# Varying a minibinder against LpoB

The target is penicillin-binding protein activator LpoB from Flavobacteriaceae.

Target sequence: MRKLILIAIFFSTACGGNKNATFDSAKVNYISNDRLESLTVSSSDFGVNNEEAIFMAKKLAFQNLFFRGIPNSPFNKPLLSINEQVEFKKHKDYLNSFYSSRMGAFITNTSASVSKIKGGQRRARVNMTINMLALQKDLEEYQVTNKFGL

Starting binder sequence: DEEDDDDDDDDVVYLFSDAEGNSATFTKVRDGVYEAFIRLGGSGSAFRFLPEPNIRSQADAEAVYRRFVQ

Folding the sequences together gives this model.
């Protein structure tokens, strides 16, 4: 988001204009796919420890899948819509449960590196393979992407 | 440690996991030495050792991990 100027009043500039700035957009990059059934992406995010940093990177990948799409991939359009706030209000219980406990069921392989950055936070870079067939089926079964409103 | 602004990778931890319950953590335990902790989901076995040759990259760690999980 380009609102960094408005937030610059906080004195702890963990999100400074250095290499961390290259991750301000919370970027998720396409790596590969297999027959549109699985998708491998690279995601980077931060946390107070290794586990949180990896969790946040995983969550970011699914947030991009749901609300932005993954550029340069066969899944370049959002699975839900670009209006994340509307979708979250509409499907709050599903999305909360998804991120907190069910997300891992859709990841078949994770390769991560975690490093310590200034201020004691951790930065994770996570390559993960997502079972897109199972994910899309789950969204349909819970009527998150149902066609009733057609 | 602070004399070098580009020390992002000095104490990098490498982690791997899959849907079969296999996992691994590679942690630097001293200069030039990594320790691997690998769990196999199918058998419940766990292995803790110092890889040789030592780990210098994510690719090195991944190669060790994949030898265990096939």
């Amino acid at each position: 988001m380009r609102k960094l100027i408005l937030i610059a009043i906080f004195f702890s500039t963990a999100c400074g204009g250095n290499k961390n700035a290259t991750f301000d957009s919370a970027k998720v990059n396409y790596i590969s796919n297999d027959r549109l059934e699985s998708l491998t992406v690279s995601s980077s995010d931060f946390g107070v420890n290794n586990e949180e940093a990896i969790f946040m990177a995983k969550k970011l990948a699914f947030q991009n899948l749901f609300f932005r799409g993954i550029p340069n991939s066969p899944f370049n359009k959002p699975l839900l819509s670009i209006n994340e706030q509307v979708e979250f209000k509409k499907h709050k219980d599903y999305l909360n449960s998804f991120y907190s406990s069910r997300m891992g069921a859709f990841i078949t392989n994770t390769s991560a590196s975690v490093s310590k950055i200034k201020g004691g936070q951790r930065r994770a870079r996570v390559n993960m393979t997502i079972n897109m067939l199972a994910l899309q089926k789950d969204l349909e079964e819970y009527q998150v992407t149902n066609k009733f409103g057609l | 440690d602070e004399e070098d602004d580009d020390d992002d990778d000095d104490d990098v931890v490498y982690l791997f996991s899959d849907a079969e319950g296999n996992s691994a953590t590679f942690t630097k335990v001293r200069d030039g030495v990594y320790e691997a902790f690998i769990r196999l989901g199918g058998s419940g076995s766990a292995f803790r050792f110092l890889p040789e040759p030592n780990i210098r990259s994510q690719a090195d760690a991944e190669a060790v991990y994949r030898r265990f999980v096939q």

All structures and binding outcomes described here are computer predictions, and none comes from an assay.

## The binder's first strand, from Phe16 to Asp18

The first mutant has proline in place of Ser17, a binder strand residue whose backbone hydrogen-bonds to that of the target's Thr110. Predicted binding is sharply reduced, and the starting design remains the running best. The mutant has no reliable bound position. Proline lacks an amide hydrogen and fits poorly in a strand, so it probably disrupts the pairing between the two backbones.

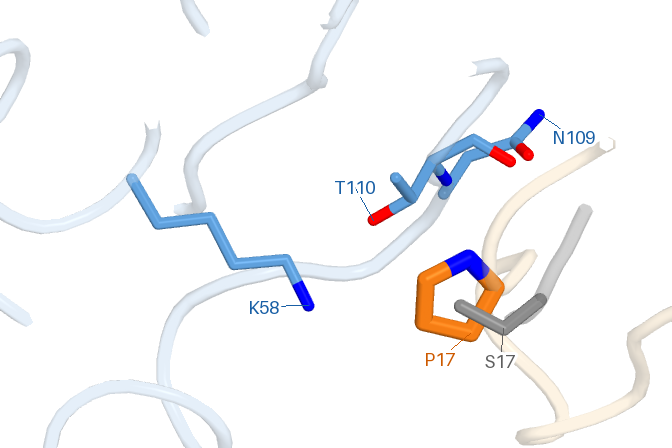
Proline in place of Ser17, overlaid on the earlier pose near the target's Lys58, Asn109 and Thr110, with the old side chain gray, the new one orange and target residues blue. In every panel, a dashed line is a polar contact in that particular model; only those that persist from model to model count as bonds in the text.

The next mutant combines serine in place of Phe16, which rests against the target's Ser111, with leucine in place of Ser17, the partner of Thr110. It scores far below the running best and is dropped. Its placement on the target is uncertain. Removing the aromatic ring may cost packing, but the two replacements cannot be judged separately.

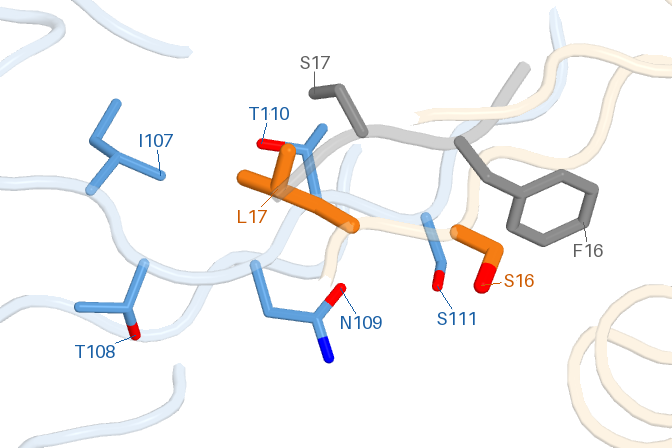
Serine in place of Phe16 and leucine in place of Ser17, overlaid on the earlier pose beside target residues Ile107 to Ser111.

Further along the binder strand, lysine goes in place of Asp18, which only grazes the target's Thr108 and Asn109. This mutant underperforms badly in silico and is set aside. No convincing complex emerges. The charge is reversed, but such faint original contacts do not explain so large a loss.

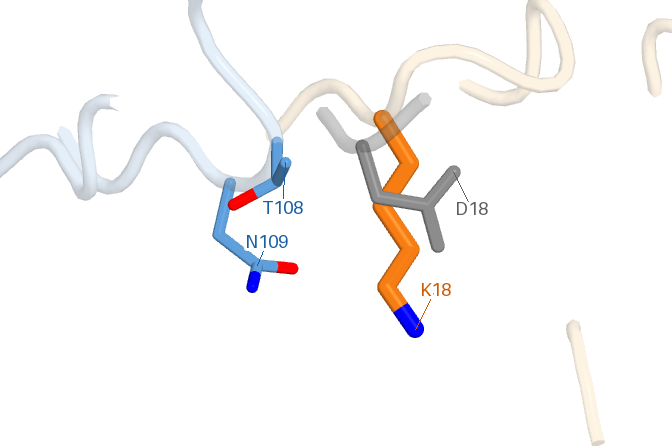
Lysine in place of Asp18, beside the target's Thr108 and Asn109.

Another pairing puts isoleucine in place of Phe16 and asparagine in place of Ser17, opposite the target's Ser111 and Thr110 respectively. The modelled interface deteriorates severely, so neither is kept. The binder again finds no dependable position. Isoleucine lacks the flat ring and asparagine tends to suit strands poorly, so either could be responsible.

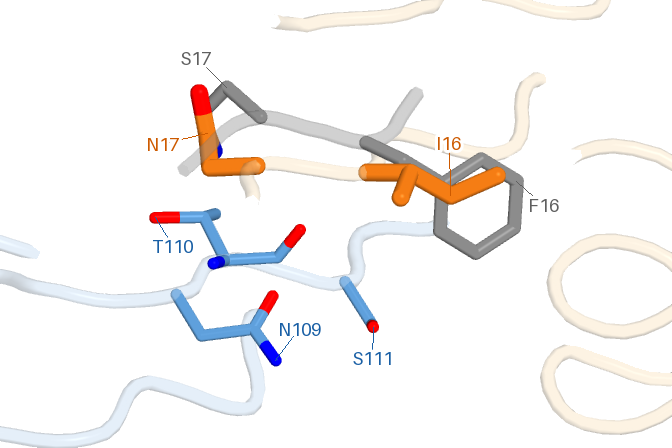
Isoleucine in place of Phe16 and asparagine in place of Ser17, overlaid on the earlier pose near the target's Asn109, Thr110 and Ser111.

Leucine in place of Asp18 brings a hydrophobic side chain to the light contact with the target's Thr108 and Asn109. Predicted binding is greatly reduced, and the running best stands. The bound arrangement is unresolved. Since a neutral residue does harm as well as a positive one, aspartate itself may matter, perhaps by shaping the end of the binder strand.

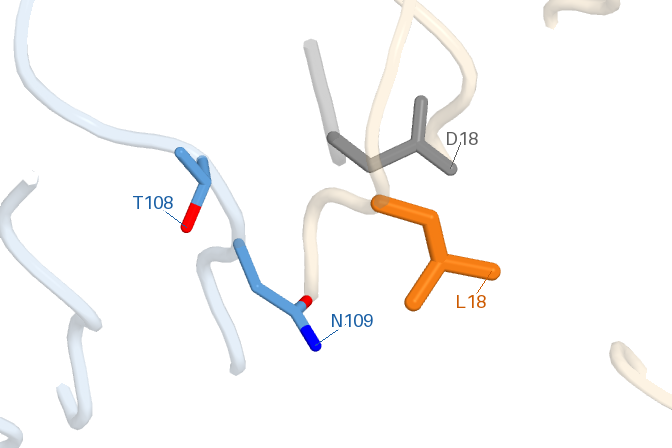
Leucine in place of Asp18, overlaid on the earlier pose beside the target's Thr108 and Asn109.

Arginine in place of Phe16 alters only the side chain lying against the target's Ser111. The mutant scores far below the running best and is discarded. It cannot be placed with confidence. A flexible, charged chain is probably a poor substitute for a rigid, nonpolar ring here.

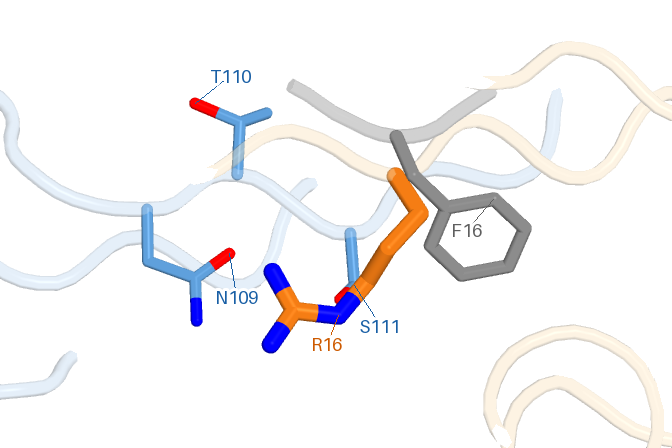
Arginine in place of Phe16, overlaid on the earlier pose near the target's Asn109, Thr110 and Ser111.

## The strand and its neighboring loop and helix

The next mutant has serine in place of Asp11, a binder loop residue that brushes the target's Val114. It also has leucine in place of Gln58, a binder helix residue that hydrogen-bonds to the backbone of the target's Ser111. It outperforms the starting design in silico and becomes the running best, carrying both replacements forward. Ser11 lightly touches Val114, Ser115 and Lys116, while Leu58 packs against Ser111. Nonpolar packing may be worth more than the lost hydrogen bond, or the loop may sit better with serine, but neither replacement is tested alone.

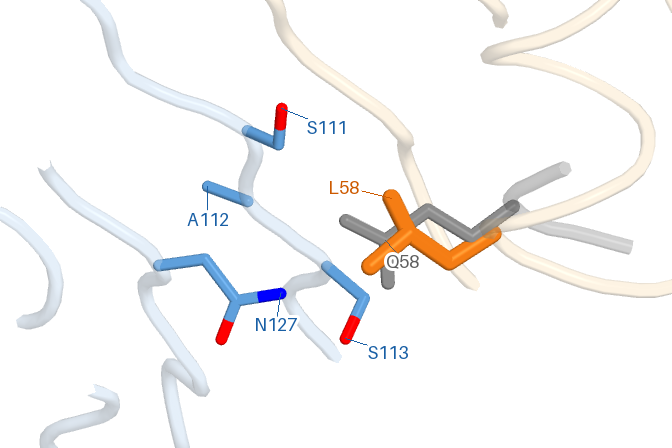
Leucine in place of the binder's Gln58, with the target's Ser111, Ala112, Ser113 and Asn127.

On this new background, leucine goes in place of Phe16, still the neighbor of the target's Ser111. The modelled interface deteriorates markedly, and phenylalanine stays. Leu16 also packs against Ser111, so the contacts alone do not account for the loss. Every replacement at this position is consistent with a need for the ring's size and shape, possibly to support the binder's own fold.

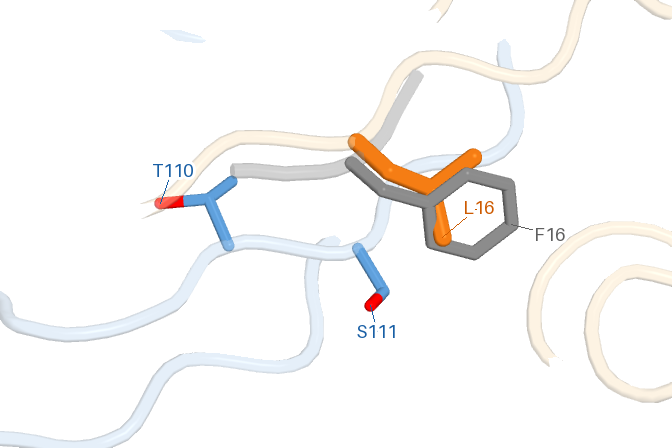
Leucine in place of Phe16, beside the target's Thr110 and Ser111.

Glutamate in place of Asp8, a binder loop residue that skims the target's Lys116, comes together with alanine in place of Asp18, which skims Thr108 and Asn109. Predicted binding is reduced, and both are dropped. Glu8 makes no lasting target contact, while Ala18 keeps the faint ones of its predecessor. Elsewhere, the binder's Val12 gains packing and a backbone hydrogen bond with Val114, and its Glu62 loses a hydrogen bond to Ser111. The result fits a preference for Asp18, although Glu8 may contribute.

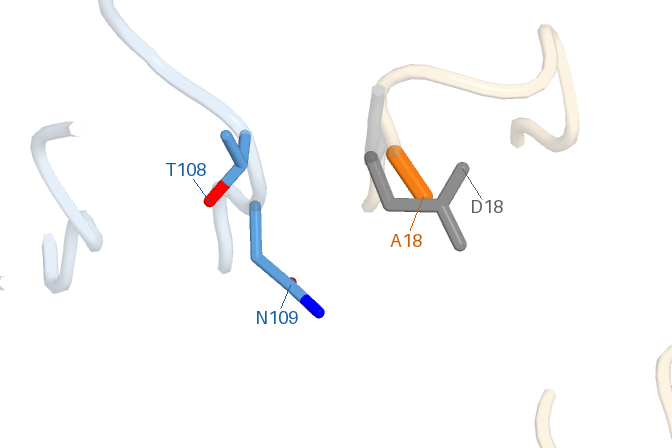
Alanine in place of Asp18, beside the target's Thr108 and Asn109.

## Strand side chains along target residues Thr110 to Lys116

Tyrosine in place of Val13 enlarges a binder residue that holds the target's Val114 through a backbone hydrogen bond. Predicted binding is improved, and this mutant takes over as the running best. Tyr13 keeps that bond and packs against Val114 and against Asn50 and Ile54 on a target helix. Nearby, the binder's Val12 gains a backbone bond to Val114 and packing with Lys116, and its Leu15 gains packing with Thr110. The binder's Leu58 and Glu62 lose their contacts with Ser111. The likely advantage is reach, as the ring covers surface between the target's strand and helix that valine leaves open.

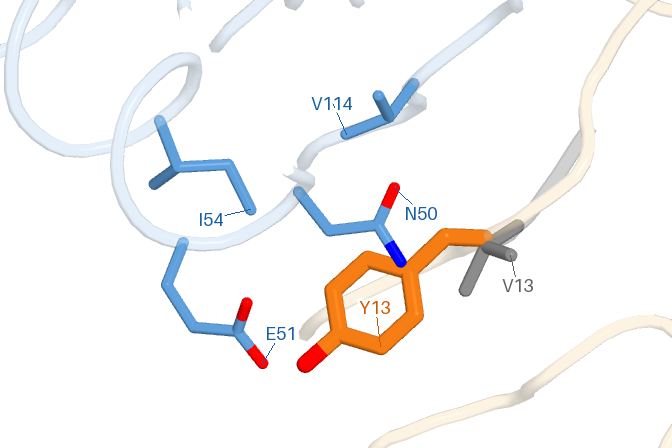
Tyrosine in place of Val13, with the target's Asn50, Glu51, Ile54 and Val114.

Glutamate is then tried in place of Ser17, which now hydrogen-bonds to the target's Thr110 through both backbone and side chain. Predicted binding is essentially unchanged, so serine is retained. Glu17 preserves the backbone bond, gives up the side-chain bond and forms a salt bridge with the target's Lys58. The gain and the loss may roughly cancel, which shows that a new salt bridge need not make a better design.

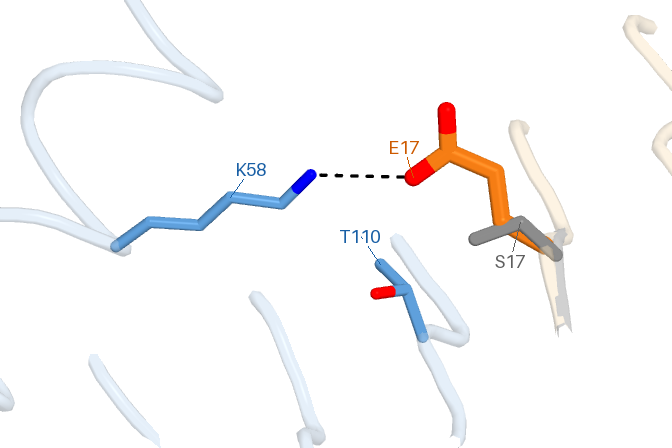
Glutamate in place of Ser17, with the target's Lys58 and Thr110.

Threonine in place of Leu15 shortens a binder residue that packs against the target's Ile54 and Thr110 and pairs with the backbone of Ala112. The mutant scores below the running best and is not kept. Thr15 holds the backbone bond but loses both packing contacts, while the binder's Leu58 picks up contact with Ala112. A short, polar side chain probably cannot fill the space that leucine occupies.

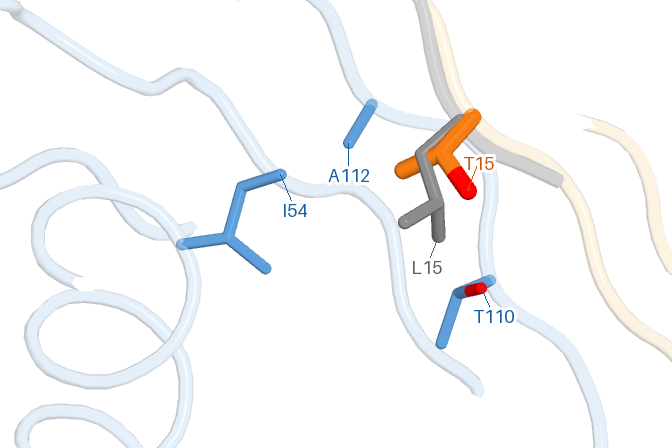
Threonine in place of Leu15, with the target's Ile54, Thr110 and Ala112.

The following mutant has arginine in place of Val12, which pairs with the target's Val114 backbone and lies against Ser115 and Lys116. It also has valine in place of Leu15, the contact for Ile54, Thr110 and Ala112. It underperforms by a wide margin in silico and is discarded. Both backbone bonds survive. Arg12 still packs against Lys116 but loses Ser115, and it brings positive charge close to the target's Lys116 and Arg122. Val15 reaches Ile54 but no longer Thr110. Charge repulsion and thinner packing may both play a part.

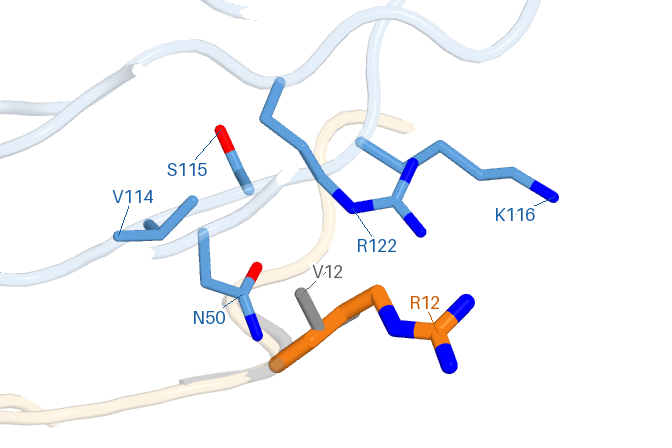
Arginine in place of Val12, with the target's Asn50, Val114, Ser115, Lys116 and Arg122.

## The amino terminus and the ends of the strand

Serine in place of Asp1 changes the binder's first residue, which has no persistent contact with the target. The mutant scores about level with the running best and is not adopted. Ser1 makes no stable contact either, so this position probably lies outside the interface.

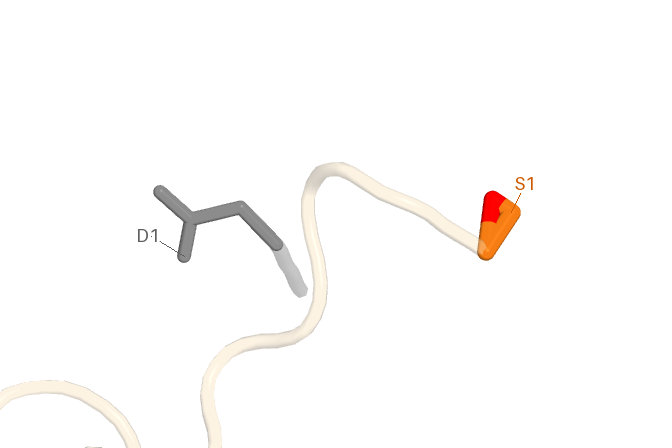
Serine in place of Asp1, with the old binder overlaid on the new pose and no target residue near enough to draw.

Glutamine in place of Asp18, beside the target's Thr108 and Asn109, is paired with tyrosine in place of Ala19, a binder loop residue that packs against Thr108 and hydrogen-bonds to its backbone. The modelled interface deteriorates drastically, leaving the running best as it is. No trustworthy bound position is found. Losing Asp18 could be enough, and a bulky ring may also crowd the spot where alanine fits.

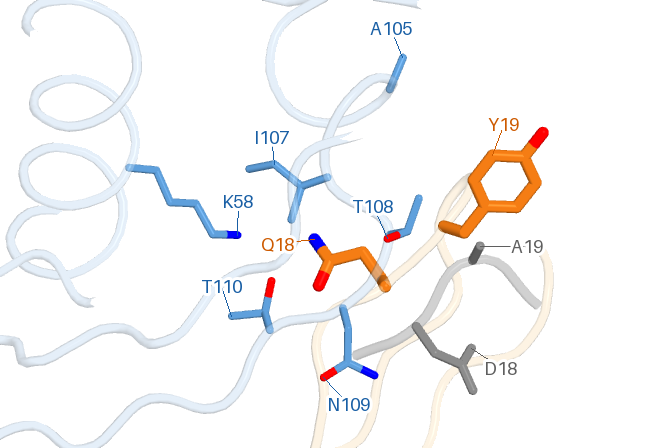
Glutamine in place of Asp18 and tyrosine in place of Ala19, overlaid on the earlier pose near the target's Lys58, Ala105 and Ile107 to Thr110.

Arginine in place of Val12 is also tested alone, at the binder position that meets the target's Val114, Ser115 and Lys116. Predicted binding is reduced, and valine stays. Arg12 keeps the backbone bond and packs against Lys116 and Arg122, but their like charges probably repel it. The loss is smaller than in the double mutant, suggesting that valine in place of Leu15 adds a cost of its own.

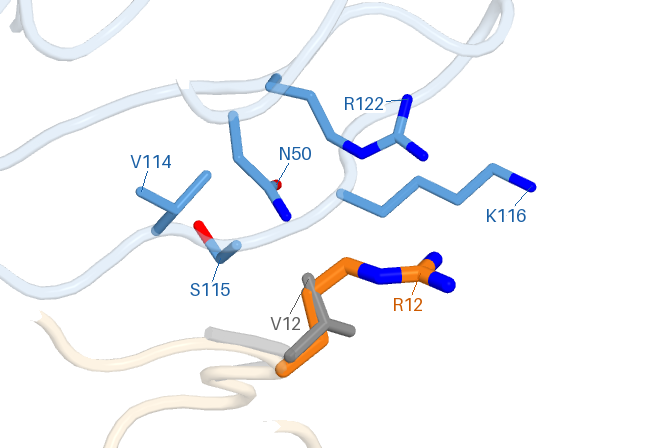
Arginine in place of Val12 as a single replacement, with the target's Asn50, Val114, Ser115, Lys116 and Arg122.

## The whole interface

The best design overall has serine in place of Asp11, tyrosine in place of Val13 and leucine in place of Gln58. It scores far above the starting design, and its interface is predicted with confidence.

Final binder sequence: DEEDDDDDDDSVYYLFSDAEGNSATFTKVRDGVYEAFIRLGGSGSAFRFLPEPNIRSLADAEAVYRRFVQ

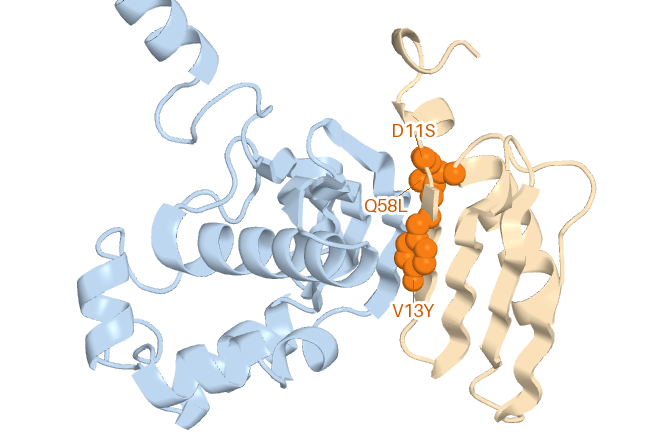
The final complex, with the target pale blue, the binder pale orange and the side chains that differ from the start shown as orange spheres.

The predictions favor a binder strand that pairs with the target's strand from Thr108 to Val114, using the backbones of Val12, Tyr13, Leu15, Ser17 and Ala19. Along it, they favor a large aromatic residue at position 13 to reach the target's Asn50 and Ile54, leucine at 15 to span Ile54 and Thr110, and phenylalanine at 16 against Ser111. Position 17 accepts serine or glutamate, and position 18 does best as aspartate despite its faint contacts.

The binder's Tyr14 on Ser113 and its Asp7 salt bridge to Arg125 also contribute contacts, though neither residue is varied. Ser11 and Leu58 are supported only as a pair. The predictions argue against proline within the pairing strand, shorter side chains at 15, replacing Phe16 or Asp18, and positive charge at 12 beside the target's Lys116 and Arg122.